# Shaping a minibinder against a bacterial DUF2958 protein

A tryptophan on a β-strand is the most distinctive residue of this site, which combines aromatic side chains with several loops. It belongs to the target, a bacterial DUF2958 domain-containing protein.

Target sequence: MHPAKKRAAVTASLKSEVETKARDLIENVLKPKHVLPPPKEEQGNYIIDIGAKWYRGYFYFFWTYACPSPNALSPTFEWMFARMEPLRDGTFALYAMRYTGKEWVGVLDALSVEECMTAIQDDEWFAM

Starting sequence of the 64-residue, three-helix binder: MEFKDLTPEQQAEFRAAQDIIRERARKLGKKFDYDGVDAFISAFGKEHGKDEDDLWKLYIRYQF

The predicted pose of the binder on its target:
């Protein structure tokens, strides 16, 4: 007897693998590229940190911006830019944030964890 | 797109809009007025022939 397949829950092992690979990408590639000393001249917002986390079954990446203006509503804010959705077959659908309309747009599908990290590193959809 | 790619007049318009939108967010008790920004970006992009996603990225870089 073959019970109906359910959408696979995200296992602790998968969560740990994704978190480890994301941390490696963030610390070794993204932070060195994007978290730079504040410009000397007039400044807008600038990236001070990059994070990633599991939330409700999806894995998100986000920028943290500093807001140096004295008129800023908050000294910092987070902006999500990438989302990994686990699929039943063990691959991922990868989404970018489309700022116009504030929506997640499917960029690539059927990716391994490594392929997701490579795309987040290299694809123009995830460029600052 | 960089902020310096805007003309001085466009830069002034952009900064003035941020002040207005930020004050409206404050009055509404919001940390960020998405609808206000989206409306501004749409109008600005249409008037000046600028790509909306480029303008959004620029707005985020200079958003307070």
């Amino acid at each position: 007897m073959h019970p109906a397949k359910k959408r696979a829950a995200v296992t602790a092992s998968l969560k740990s693998e994704v978190e480890t690979k994301a941390r490696d990408l963030i610390e070794n590639v993204l932070k060195p590229k994007h978290v730079l000393p504040p410009p000397k001249e007039e400044q807008g917002n600038y990236i001070i940190d990059i994070g990633a986390k599991w939330y409700r079954g999806y894995f998100y990446f986000f920028w943290t911006y500093a807001c140096p203006s004295p008129n800023a509503l908050s000294p910092t804010f987070e902006w999500m830019f990438a989302r990994m959705e686990p699929l039943r077959d063990g691959t991922f659908a990868l989404y970018a944030m489309r700022y116009t309309g504030k929506e997640w747009v499917g960029v690539l599908d059927a990716l391994s964890v490594e392929e997701c990290m490579t795309a987040i590193q290299d694809d123009e959809w995830f460029a600052m | 797109m960089e902020f310096k790619d805007l003309t001085p007049e466009q830069q002034a318009e952009f900064r003035a809009a941020q002040d207005i939108i930020r004050e409206r967010a404050r009055k509404l008790g919001k940390k960020f007025d998405y609808d206000g920004v989206d409306a501004f970006i749409s109008a600005f992009g249409k008037e000046h022939g600028k790509d909306e996603d480029d303008l959004w990225k620029l707005y985020i870089r200079y958003q307070f």

All structures and outcomes here come from computation, and none from measurement. Each step edits the binder and compares the result with the parent sequence, meaning the best design so far.

## Step 1

Leu28 to Glu and Arg61 to Lys together come out ahead in the prediction, and both carry forward. The starting design has no reliable placement on the target. Now Lys61, in helix 3, forms a backbone-to-backbone hydrogen bond with target Asn45, while Glu28, in helix 1, makes no lasting contact. That bond needs no particular side chain, so neither edit can be singled out.

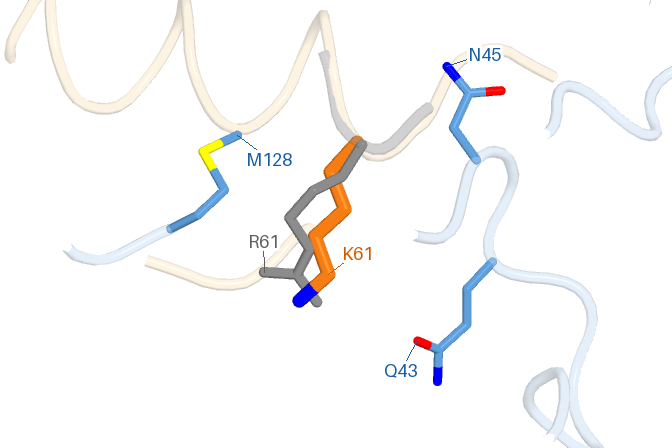
Arg61 to Lys, with the old side chain gray, the new one orange, and target Gln43, Asn45 and Met128 blue. Throughout, dashed lines are the polar contacts of just the one model drawn; the description keeps to bonds found in a majority of the models.

## Step 2

With Lys31 to Thr and Gln63 to Gly, the design is expected to be a stronger binder and becomes the parent sequence. Loop residue 31 still grazes target Leu73 and now reaches Ser74. In helix 3, Gly63 gives up faint contacts with target Gly44, Asn45 and Ser69. Binder Ala25 settles against target Leu73, suggesting an indirect improvement in fit.

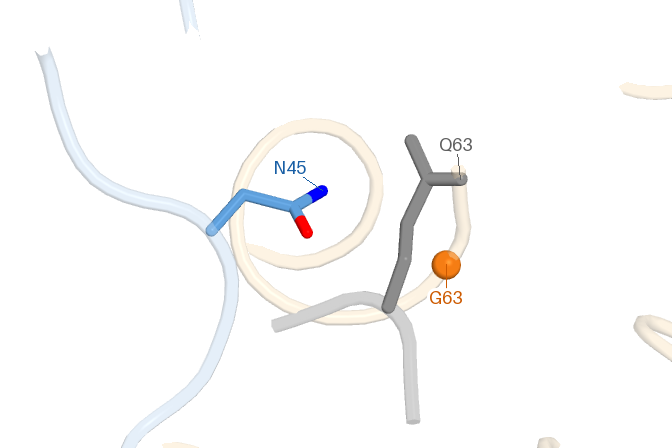
Gln63 to Gly, beside target Asn45.

## Step 3

Asp38 to Leu and Lys61 to Arg leave the prediction about level, so the parent sequence stays. Leu38, in helix 2, only brushes target Thr100, where aspartate had no stable contact. Arg61 retains the backbone-to-backbone bond with target Asn45, which apparently tolerates either basic residue.

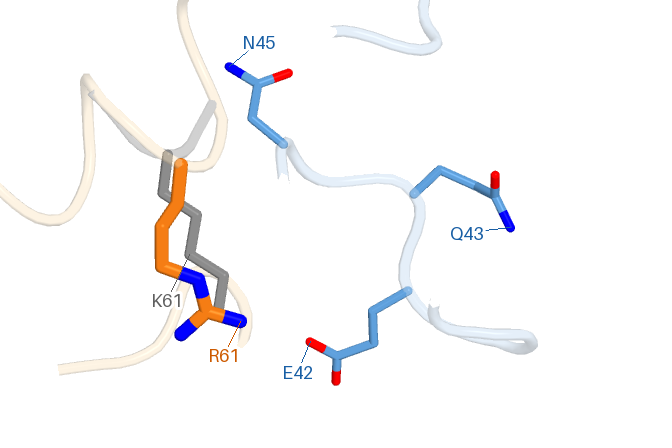
Lys61 to Arg, near target Glu42, Gln43 and Asn45.

## Step 4

Tyr62 to Arg and Phe64 to Tyr come out behind in the prediction and are dropped. Tyr62, in helix 3, rests on target Gly44, whereas arginine merely skims Glu42 and Asn45. The terminal Phe64 lies against target Phe77 and Trp79, but the more polar tyrosine keeps only Phe77. Binder Ala25 also leaves target Leu73. These losses probably outweigh a new hydrogen bond from binder Lys57 to the backbone of target Ala127.

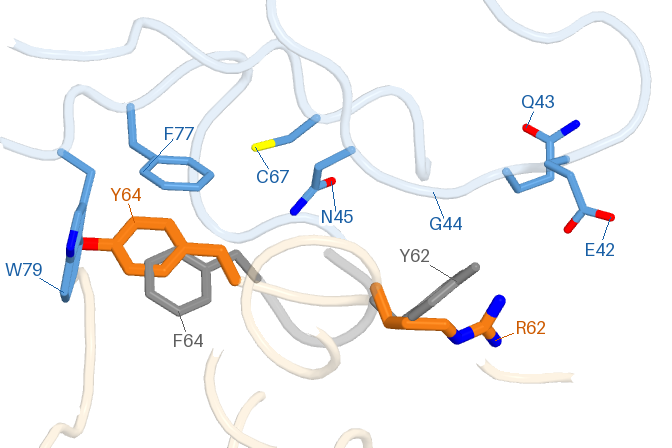
Phe64 to Tyr and Tyr62 to Arg, with target Gly44, Asn45, Phe77 and Trp79.

## Step 5

A weaker binder is expected from Tyr34 to Asn with Lys61 to Thr, and neither is kept. Tyr34, in helix 2, hydrogen-bonds to the target backbone at Tyr99, Gly101 and Lys102. The shorter asparagine still touches Lys102 but loses those bonds. Binder Asp38 gains a bond to target Gly101, while binder Asp53 loses its salt bridge to target Arg98. Since Thr61 preserves the bonds to target Asn45 and adds contact with Gly44, position 34 is the likelier cause.

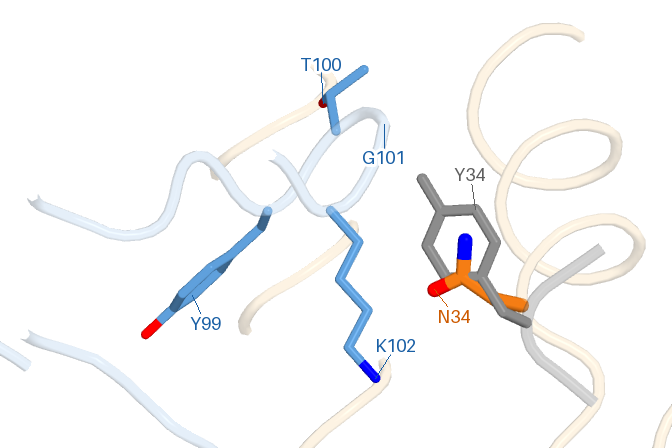
Tyr34 to Asn, facing target Tyr99, Thr100, Gly101 and Lys102.

## Step 6

Arg22 to Trp and Asp53 to Trp put the design behind in the prediction, leaving the parent sequence unchanged. In helix 1, Trp22 covers target Asn71, Ala72 and Leu73 but lacks arginine's hydrogen bond to the Asn71 backbone. In helix 3, Trp53 trades a salt bridge with target Arg98 and a hydrogen bond with Thr100 for contact with Tyr99. Binder Trp56 also loses target Thr100. Bulk seems a poor substitute for these polar interactions.

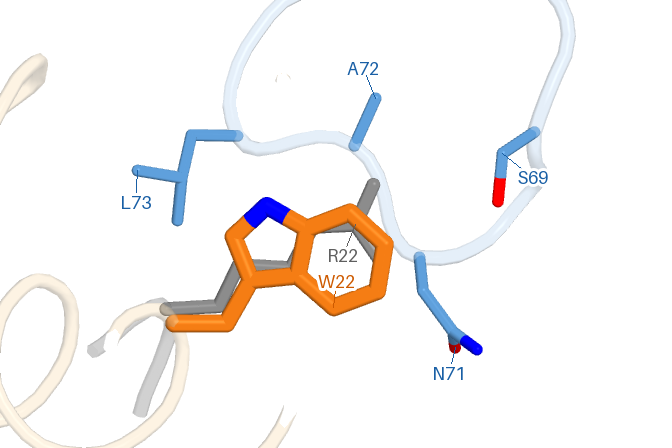
Arg22 to Trp, beside target Ser69, Asn71, Ala72 and Leu73.

## Step 7

Arg22 to Met with Trp56 to Glu is expected to give a far weaker binder, and is discarded. In the parent sequence, Arg22 holds target Asn71, and Trp56, in helix 3, leans on target Tyr99 and Thr100. The variant cannot be placed reliably. Replacing a broad ring with a charged group plausibly costs packing, though either edit could be responsible.

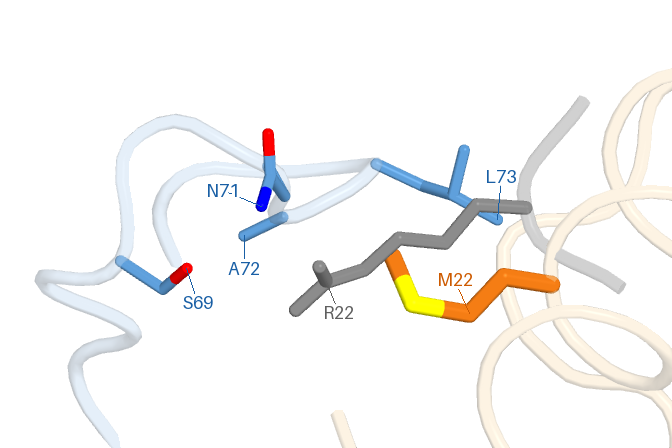
Arg22 to Met, with target Asn71, Ala72 and Leu73.

## Step 8

Arg26 to Phe and Tyr62 to His fall behind in the prediction and are not retained. Phe26, in helix 1, maintains contact with target Leu73, but its ring cannot donate arginine's hydrogen bond to the Asn71 backbone. His62 only grazes target Gln43, Gly44 and Asn45, perhaps because its smaller ring covers the glycine less well than tyrosine. Binder Ala25 loses target Leu73 too.

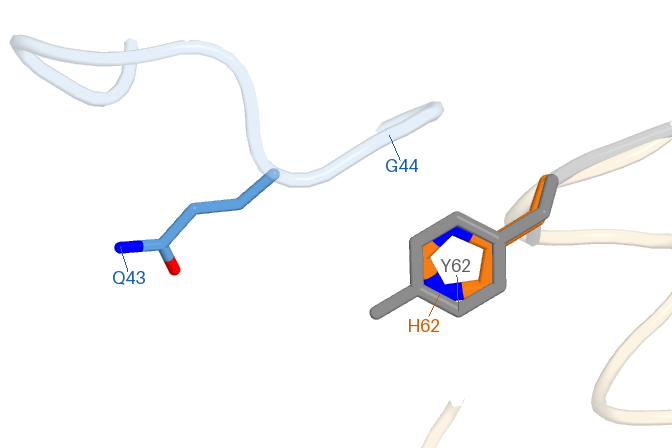
Tyr62 to His, near target Gln43 and Gly44.

## Step 9

With Arg22 to Lys and Trp56 to Tyr, the design comes out far behind in the prediction, so the parent sequence stands. No dependable binding arrangement emerges, although charge and aromatic character are conserved. Arginine's forked hydrogen-bonding group may matter at target Asn71, or tryptophan's larger ring at target Tyr99 and Thr100, or both.

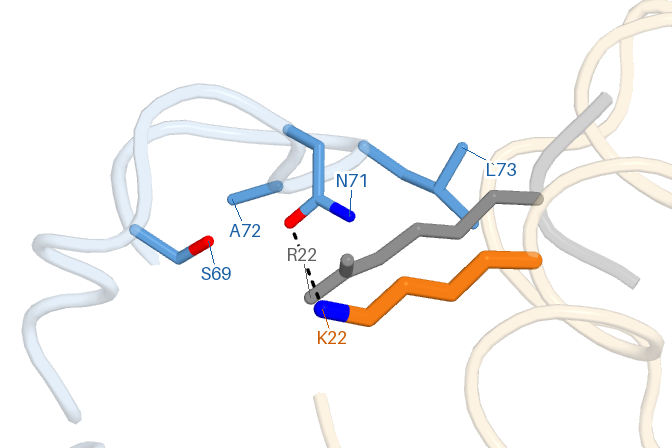
Arg22 to Lys, with target Asn71, Ala72 and Leu73.

## Step 10

Ile20 to Ala and Phe32 to Leu are expected to make a stronger binder, and both enter the parent sequence. Position 20, in helix 1, has no persistent contact before or after. In the loop, Leu32 meets target Phe77 as well as Trp79, where phenylalanine met only Trp79. Binder Tyr34 gains packing against target Trp79 and Gly101, and binder Phe64 adds a backbone hydrogen bond to target Asn45. The smaller leucine may let its neighbours sit closer, although its effect is not isolated.

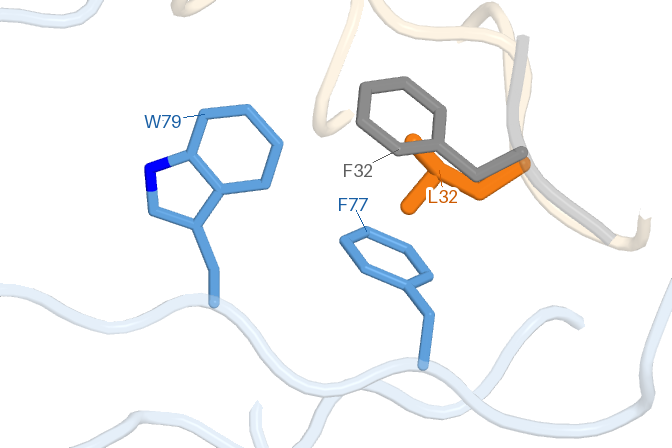
Phe32 to Leu, beside target Phe77 and Trp79.

## Step 11

Ala25 to Thr and Glu52 to Asp come out behind in the prediction and are set aside. Both positions keep their partners: target Leu73 for 25 in helix 1, and target Thr100 for 52 in helix 3. Binder Asp53 gains a bond to the Thr100 backbone, but binder Thr31 loses target Ser74 and binder Phe64 loses its bond to target Asn45. Small changes in shape may shift distant contacts.

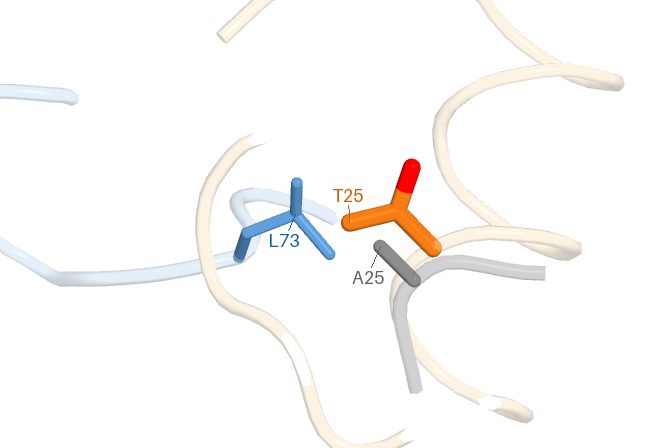
Ala25 to Thr, next to target Leu73.

## Step 12

Glu52 to Lys and Asp53 to Glu make essentially no difference to the prediction, and the parent sequence remains. Lys52 still rests against target Thr100 despite the reversed charge. Glu53 loses the salt bridge to target Arg98 but lies along Arg98 and Tyr99 and bonds to the backbone of Tyr99 and Thr100, which may compensate.

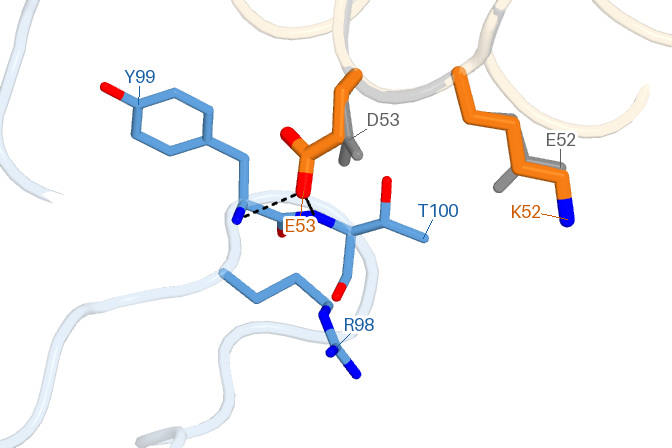
Asp53 to Glu and Glu52 to Lys, with target Arg98, Tyr99 and Thr100.

## Step 13

Lys50 to Leu and Tyr59 to Trp move the design ahead in the prediction and carry forward. Neither loop position 50 nor position 59 in helix 3 steadily touches the target, before or after, and binder Lys57 loses contact with target Tyr99. The contacts do not explain this gain.

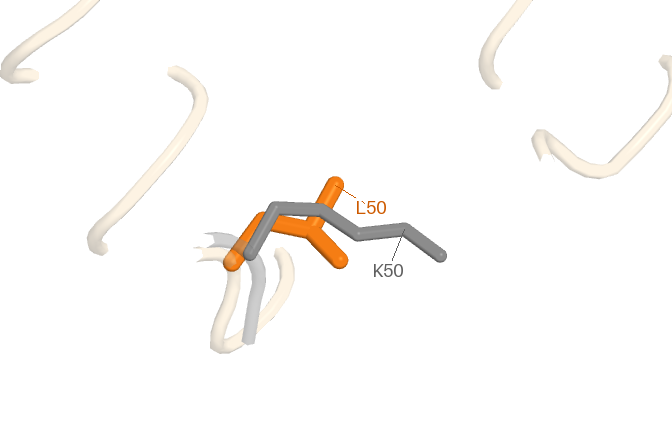
Lys50 to Leu, with no target residue near enough to draw.

## Step 14

After Lys30 to Glu and Glu52 to Arg, the design is expected to be a weaker binder, so both are dropped. Loop residue 30 brushes target Leu73 either way, while Arg52 makes looser contact with target Thr100 than glutamate does. Lysine was tolerated at 52 in step 12, so positive charge there is unlikely to be the whole explanation.

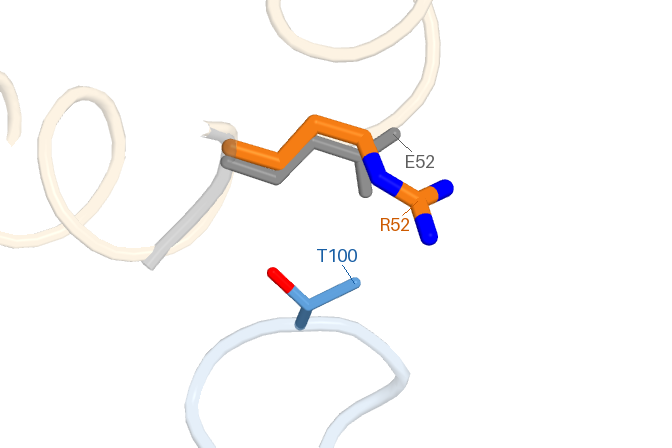
Glu52 to Arg, near target Thr100.

## Step 15

Thr31 to Pro and Tyr34 to Pro land behind in the prediction and are not adopted. Pro31 leaves target Ser74 and only skims Leu73. Pro34 loses all of tyrosine's packing and hydrogen bonds, and proline may also distort helix 2. Binder Lys57 regains target Tyr99, but binder Phe64 loses its bond to target Asn45.

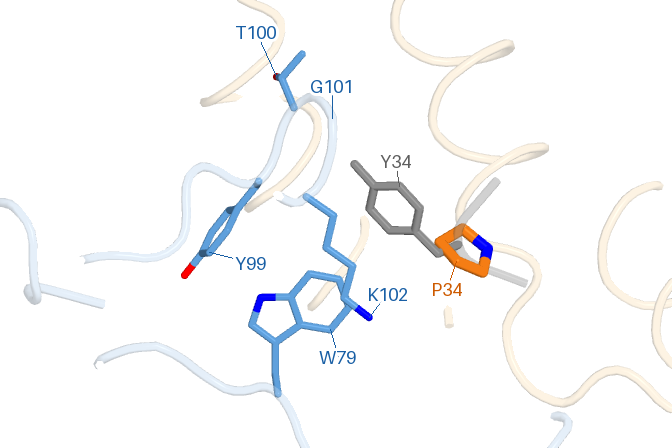
Tyr34 to Pro, with target Trp79, Tyr99, Gly101 and Lys102.

## Step 16

Arg22 to Met and Trp56 to Phe are expected to produce a much weaker binder, and neither is kept. Met22 touches target Ala72 and Leu73 but loses the hydrogen bond to Asn71. Phe56 retains tryptophan's partners, target Trp79, Tyr99 and Thr100. Binder Ala25 and Phe64 lose target Leu73 and Trp79 respectively, while binder Lys57 gains target Tyr99. The missing bond and the smaller ring may both contribute.

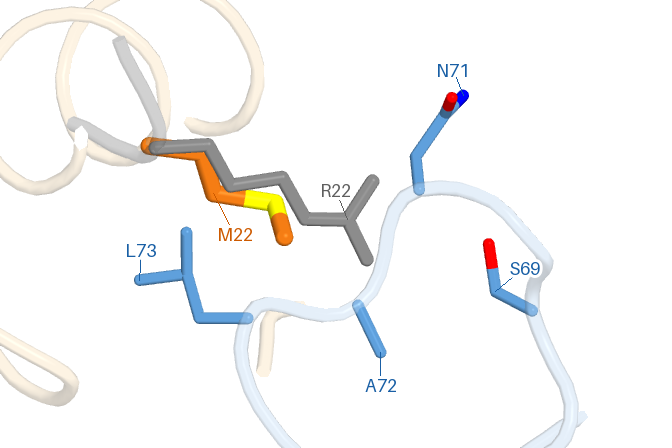
Arg22 to Met, beside target Ser69, Asn71, Ala72 and Leu73.

## The final design

The best design is the one from step 13, which comes out far ahead of the start and has a confidently predicted interface. It carries Leu28 to Glu, Arg61 to Lys, Lys31 to Thr, Gln63 to Gly, Ile20 to Ala, Phe32 to Leu, Lys50 to Leu and Tyr59 to Trp.

Final sequence: MEFKDLTPEQQAEFRAAQDAIRERARKEGKTLDYDGVDAFISAFGKEHGLDEDDLWKLWIKYGF

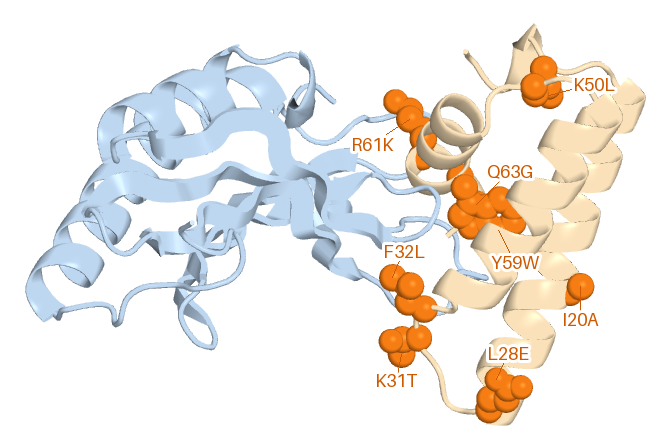
The final complex, with the target pale blue, the binder pale orange and side chains that differ from the start as orange spheres.

## What this target wants

The predictions favor a hydrophobic cluster around target Trp79, supplied by binder Leu32, Tyr34, Trp56, Ile60 and Phe64. Ile60, never edited, also reaches target Tyr65, Phe77 and Tyr99.

Around that cluster, they favor hydrogen bonds to the target's loops. Binder arginines at 22 and 26 reach the backbone of target Asn71, tyrosine at 34 reaches the backbone around target Gly101, and an acidic residue at 53 engages target Thr100. The binder backbone at 60, 61 and 64 holds target Asn45, and the bond at 61 survives several side chains. At the edges, binder Ala25, Thr31, Glu52 and Tyr62 fit against target Leu73, Ser74, Thr100 and Gly44 respectively.

Because edits come in pairs, preferences at single positions remain inferences. Even so, the predictions argue against trading hydrogen bonds for bulk, replacing the tyrosines at 34 or 62, and above all changing Arg22 and Trp56 together, even conservatively.